# Fitting a nanobody to Pal, side chain by side chain

A lone tyrosine sits among the glutamates and leucines of a largely helical patch on Pal, the peptidoglycan-associated lipoprotein, here from an FCB group bacterium. That patch was the site for a series of nanobody designs.

Target sequence: MAEEEARLAAEAEALHQEMMSLTTIYFDYDRSDVREDQHSVMDENARKLREYQPEDRVVVEGHTDERGTIEYNLALGERRAEAVKAYLVDAGVAEDRIDTVSYGEERQSVTGSDESALAQNRRVELKRQ

Starting nanobody: QVQLQESGGGLVQPGGSLRLSCAASGTTYRLLFMGWYRQAPGKERELVASITSDGTIPYAESVEGRFTISRDNVKNTLYLQMNSLKPEDTAMYYCRDFITNSWGQGTQVTVSS

All structures and effects described here were predicted and scored at the interface by computer, not measured. A script made each design by substituting residues in the best one so far, called the reference. Numbering is sequential along each chain and follows no antibody scheme.

## I99M

The I99M substitution in CDR3 improved predicted binding. Isoleucine had rested against Pal's L15 and Y52, and methionine kept both while also reaching A12 and H16. Its longer, flexible chain probably fitted this surface more fully, although the nanobody's S53 loosened its contact with L15. This design became the reference.

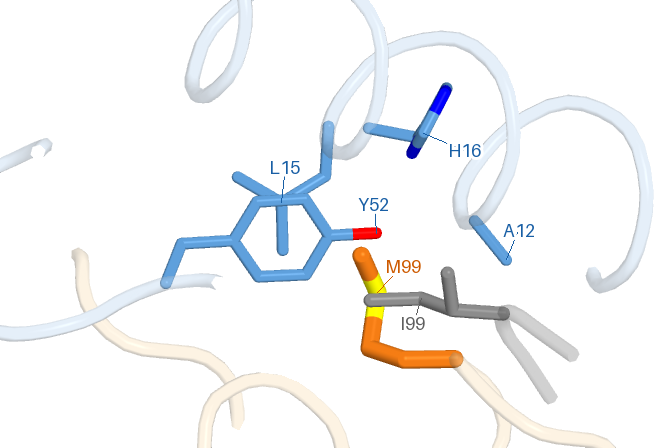
I99M beside Pal's A12, L15, H16 and Y52, with the old side chain in gray, the new one in orange and target residues in blue. Only one of the repeated predictions is pictured each time, with dashes for its possible hydrogen bonds; the text counts only contacts that most of the models share.

## T28V + R96Q

Together, T28V in CDR1 and R96Q in CDR3 scored below the reference. Valine settled against Pal's P54, which threonine had only grazed, but glutamine lost arginine's salt bridge to Pal's E5. The hydrogen bond from framework Y37 to E5 also went, as did contact between the nanobody's L32 and Pal's M19. Losing the charge pair was a plausible cause, though the substitutions were not separated.

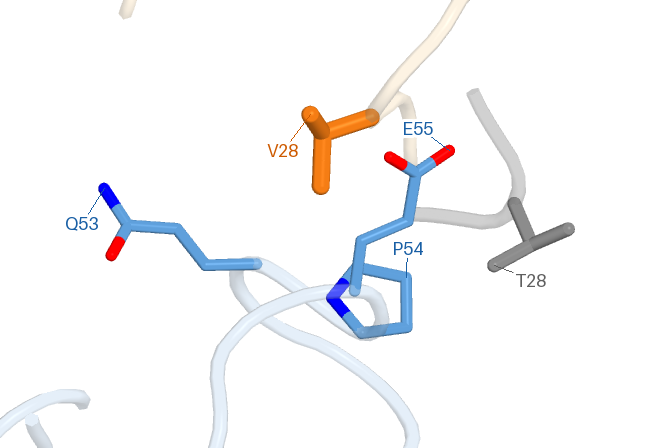
T28V near Pal's Q53, P54 and E55, with the old binder overlaid on the new pose.

## S53R

Predicted binding was essentially unchanged by S53R in CDR2. Serine had only brushed Pal's L15, whereas arginine formed a salt bridge with Pal's E18. It also approached the target's positively charged R47, so attraction and repulsion may have cancelled. Serine stayed.

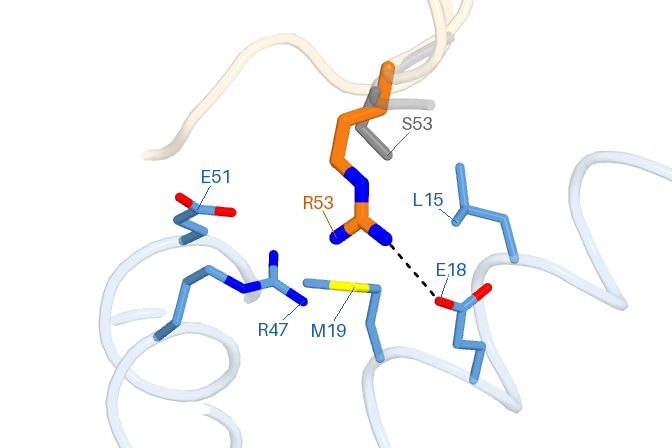
S53R with Pal's L15, E18, M19, R47 and E51.

## T52R

T52R, also in CDR2, was predicted to strengthen binding. Threonine had hardly reached Pal's E11, but the long, positive arginine made a salt bridge with it. Next door, the nanobody's S53 now lay against E11 and hydrogen-bonded to it through both backbone and side chain. This network apparently outweighed a lost contact between framework L47 and Pal's E4, and T52R joined I99M in the reference.

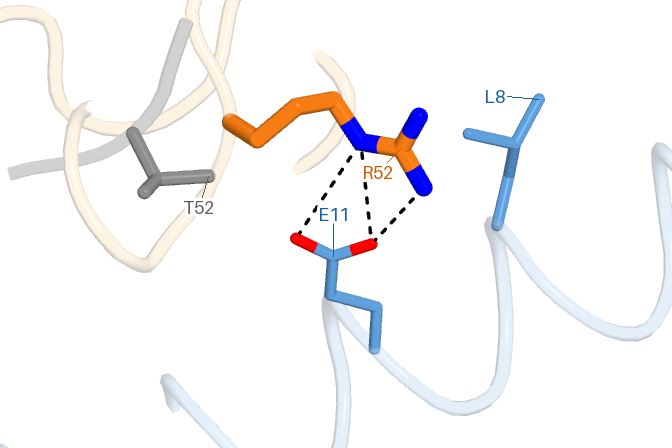
T52R beside Pal's L8 and E11.

## S53R alongside R52

On this updated reference, S53R reduced predicted binding. Arginine again paired with Pal's E18, and it preserved the backbone hydrogen bond to E11 and the contacts with E11 and L15. However, serine's hydroxyl now had its own bond to E11, and giving that up may explain why a previously neutral substitution became costly.

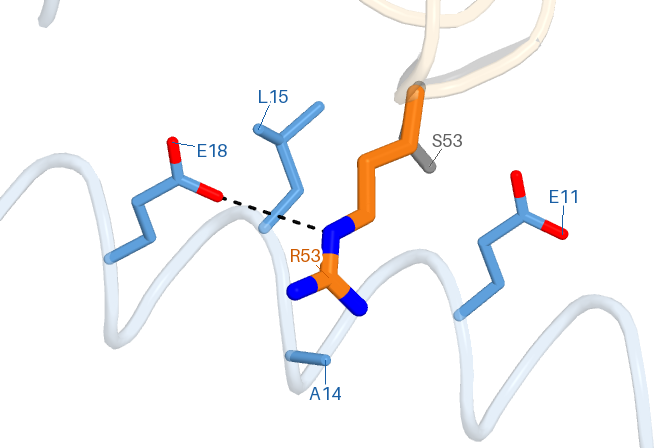
S53R among Pal's E11, A14, L15 and E18.

## F33Y + R52G

The design combining F33Y in CDR1 with R52G in CDR2 scored below the reference. Tyrosine kept phenylalanine's contacts with Pal's L8, E11 and A12 and added L15, while glycine gave up the E11 salt bridge. The pose shifted: the nanobody's Y29 met Pal's L15, M19 and Y52, but its L32 left M19 and Y52, and its R30 no longer leaned on Pal's E51. Either substitution could have contributed.

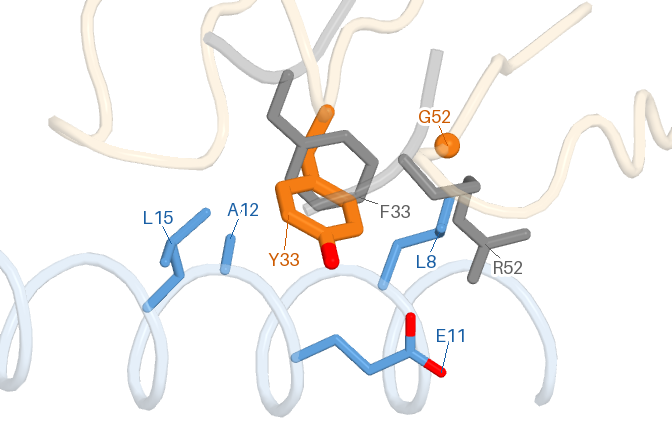
F33Y + R52G with Pal's L8, E11, A12 and L15.

## Y29G + R30K

Predicted binding improved with Y29G + R30K in CDR1. Glycine, like tyrosine before it, only skimmed Pal's E51 and P54. Lysine retained arginine's close contact and backbone-to-backbone hydrogen bond with E51, and added a salt bridge to it. Lysine may have placed its charge better, or glycine may have let the loop adjust. Both were carried forward.

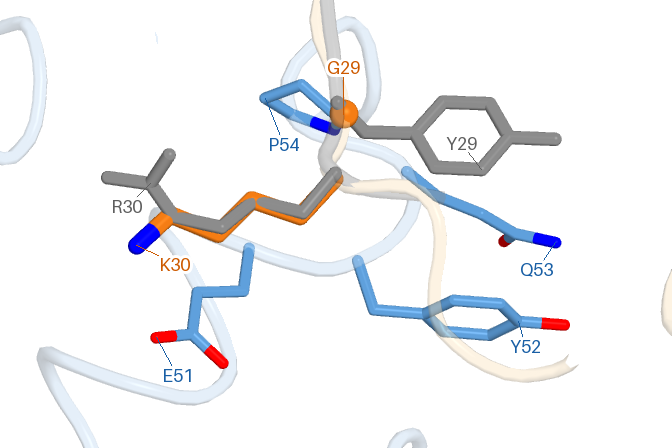
Y29G + R30K beside Pal's E51, Y52, Q53 and P54.

## M99Y

M99Y in CDR3 scored far below the reference. Methionine had nestled among Pal's A12, L15, H16 and Y52, whereas the tyrosine design could not be placed reliably on the target. A broad, rigid ring may not fit where a flexible chain did, but there was no trustworthy structure to confirm this.

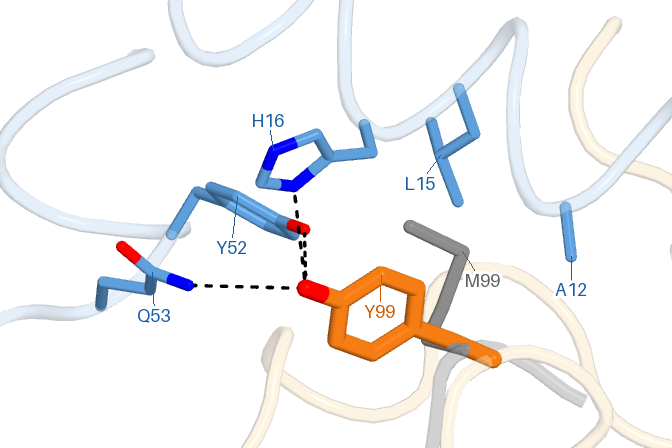
M99Y with Pal's A12, L15, H16, Y52 and Q53.

## R52N + S53R

The CDR2 pair R52N + S53R was predicted to weaken binding. Asparagine made only glancing contact with Pal's R7 and E11, and both the salt bridge and the hydrogen bonds from these positions to E11 disappeared. The new arginine paired with Pal's E18, and framework L47 regained Pal's E4. Moving the charge one position along seemed a poor trade for the E11 network.

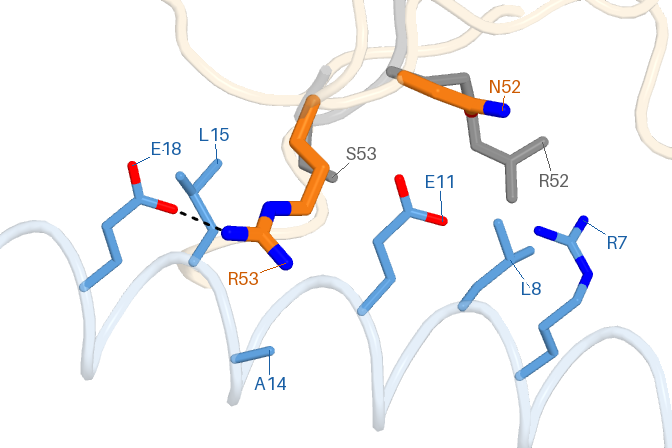
R52N + S53R near Pal's R7, L8, E11, A14, L15 and E18.

## S53R alongside G29, K30 and R52

Made alone on the current reference, S53R reduced predicted binding. Arginine touched Pal's L15 but formed no salt bridge this time, and all of serine's interactions with Pal's E11 were lost. The small hydroxyl side chain again looked better suited to working beside the nanobody's R52.

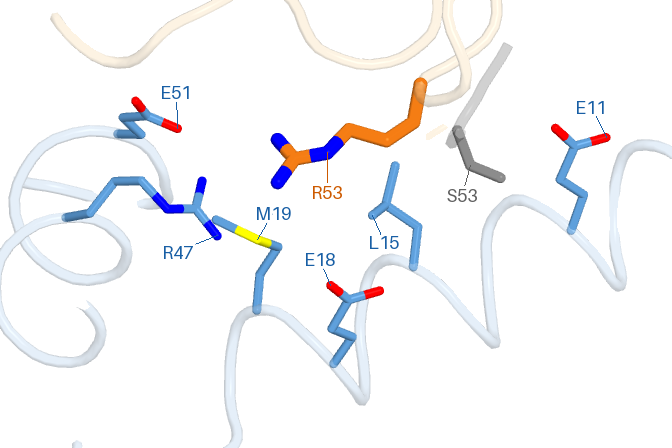
S53R with Pal's E11, L15, E18, M19, R47 and E51.

## R96D

Reversing a CDR3 charge with R96D scored below the reference. Aspartate found no stable partner in place of arginine's salt bridge to Pal's E5, and the nanobody's Y37 lost its hydrogen bond to that glutamate. Framework R45 formed a salt bridge with E5 instead, apparently without making up the difference.

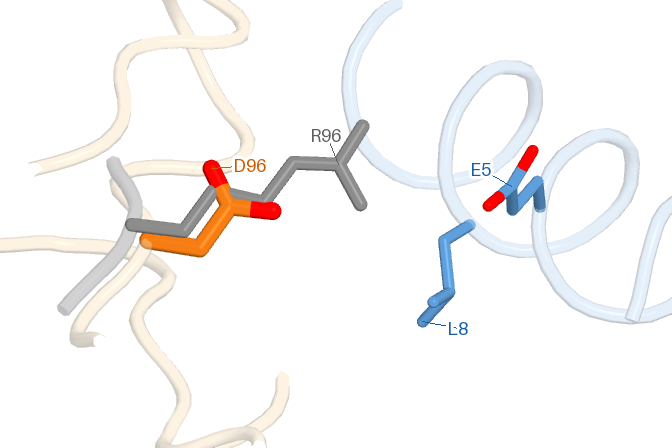
R96D beside Pal's E5 and L8.

## R96S

R96S was also predicted to weaken binding. The short, neutral serine made no lasting contact with Pal, and E5 again lost both the salt bridge and the bond from the nanobody's Y37. Glutamine, aspartate and serine all shared this pattern, suggesting that the main cost was the absence of arginine's long, positive side chain.

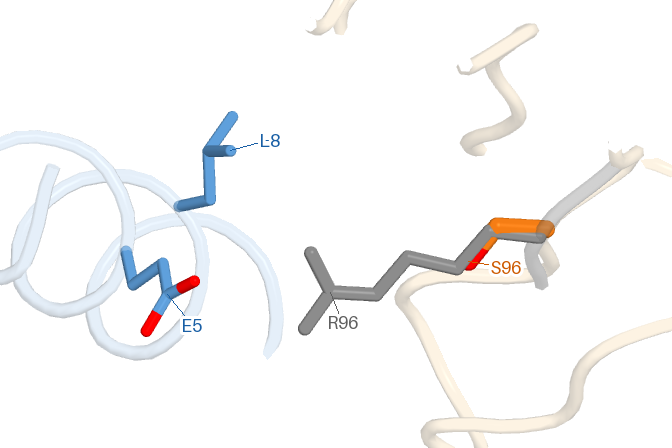
R96S beside Pal's E5 and L8.

## L32K

Predicted binding was sharply reduced by L32K in CDR1. Leucine had lain against Pal's M19 and Y52. Lysine left both, touching L15 and forming a salt bridge with E51, while the nanobody's R52 gained contact with Pal's E11. Lysine also came near Pal's R47, and that repulsion, together with the lost hydrophobic fit, probably outweighed the gains.

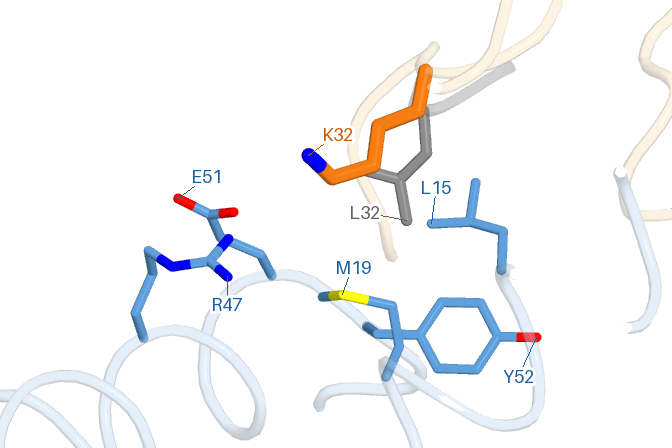
L32K among Pal's L15, M19, R47, E51 and Y52.

## S53V + F98S

With S53V in CDR2 and F98S in CDR3, the design scored below the reference. The nanobody adopted a different pose, in which valine met Pal's A12 and H16 and the hydrogen bonds from position 53 to E11 were gone. Phenylalanine had covered Pal's L8, but its replacement only brushed L15 and Y52. Each substitution removed a likely anchor, so neither could be singled out.

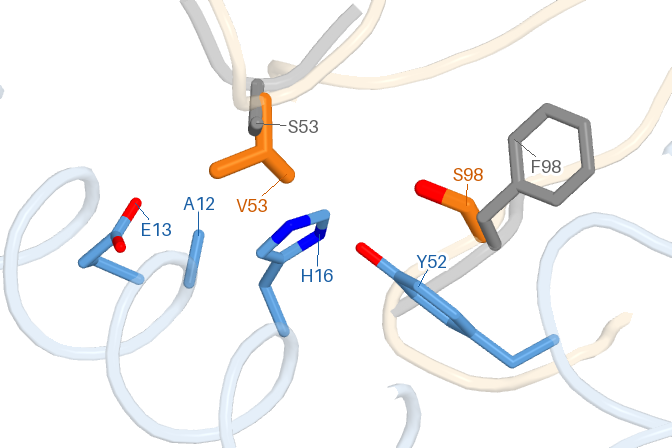
S53V + F98S near Pal's A12, E13, H16 and Y52, with the old binder overlaid on the new pose.

## F33K

F33K in CDR1 was predicted to weaken binding greatly. Phenylalanine had spread across Pal's L8, E11 and A12, and with lysine no dependable arrangement of the complex emerged. Even with a glutamate nearby, a flexible positive chain seemed unable to replace a flat, nonpolar ring against this helix.

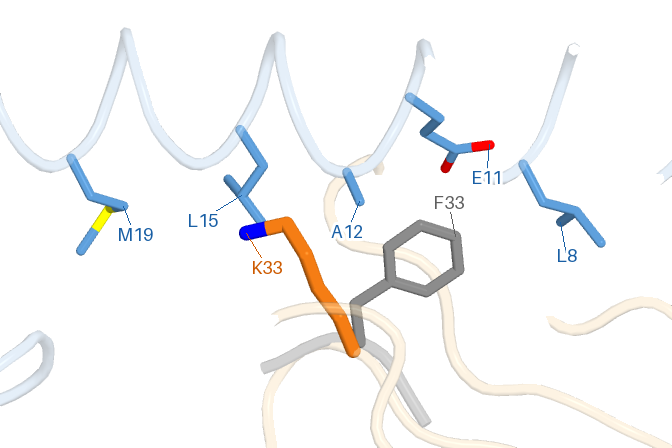
F33K with Pal's L8, E11, A12, L15 and M19, with the variant overlaid on the earlier design's pose.

## K30G + M99L

Pairing K30G in CDR1 with M99L in CDR3 reduced predicted binding. Glycine kept the backbone hydrogen bond to Pal's E51 but lost lysine's salt bridge and packing there. Leucine touched the same target residues as methionine: A12, L15, H16 and Y52. The contacts pointed toward K30G, though a poorer leucine fit could not be excluded.

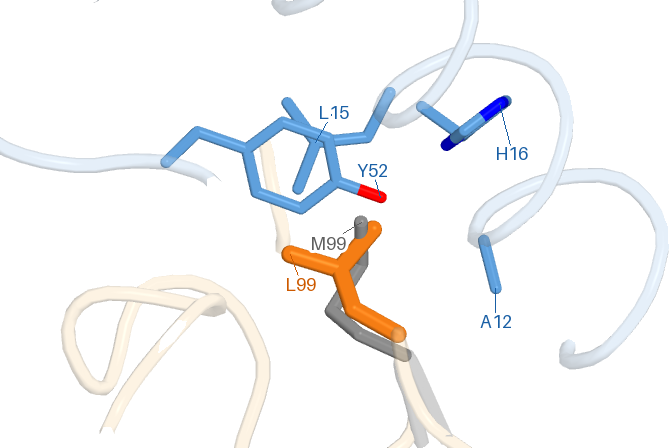
M99L beside Pal's A12, L15, H16 and Y52.

## What Pal wants from a binder

The best design carried Y29G + R30K + T52R + I99M. It scored far above the starting nanobody, and its interface was predicted with confidence.

Final nanobody: QVQLQESGGGLVQPGGSLRLSCAASGTTGKLLFMGWYRQAPGKERELVASIRSDGTIPYAESVEGRFTISRDNVKNTLYLQMNSLKPEDTAMYYCRDFMTNSWGQGTQVTVSS

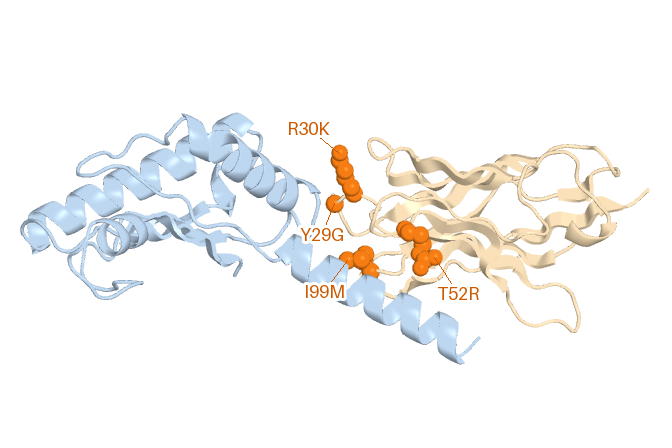
The final complex, with Pal in pale blue, the nanobody in pale orange and side chains that differ from the start as orange spheres.

The predictions favor a nonpolar center. The nanobody's F33 and F98 covered Pal's L8, its L32 met M19 and Y52, and its flexible M99 spanned A12, L15, H16 and Y52.

Around that center, they favor positive side chains matched to particular glutamates and supported by hydrogen bonds. Pal's E5 took the nanobody's R96 and Y37, E11 took R52 and the small S53, and E51 took K30, which arrived together with G29. The backbone of the nanobody's T28 added a hydrogen bond to Pal's E55.

They argue against lysine at nanobody positions 32 or 33, tyrosine at 99, removing the arginine at 96, and disturbing the R52 and S53 pair. Even on this acidic surface, a new salt bridge did not improve predicted binding when it displaced a good contact or brought a positive charge near Pal's R47.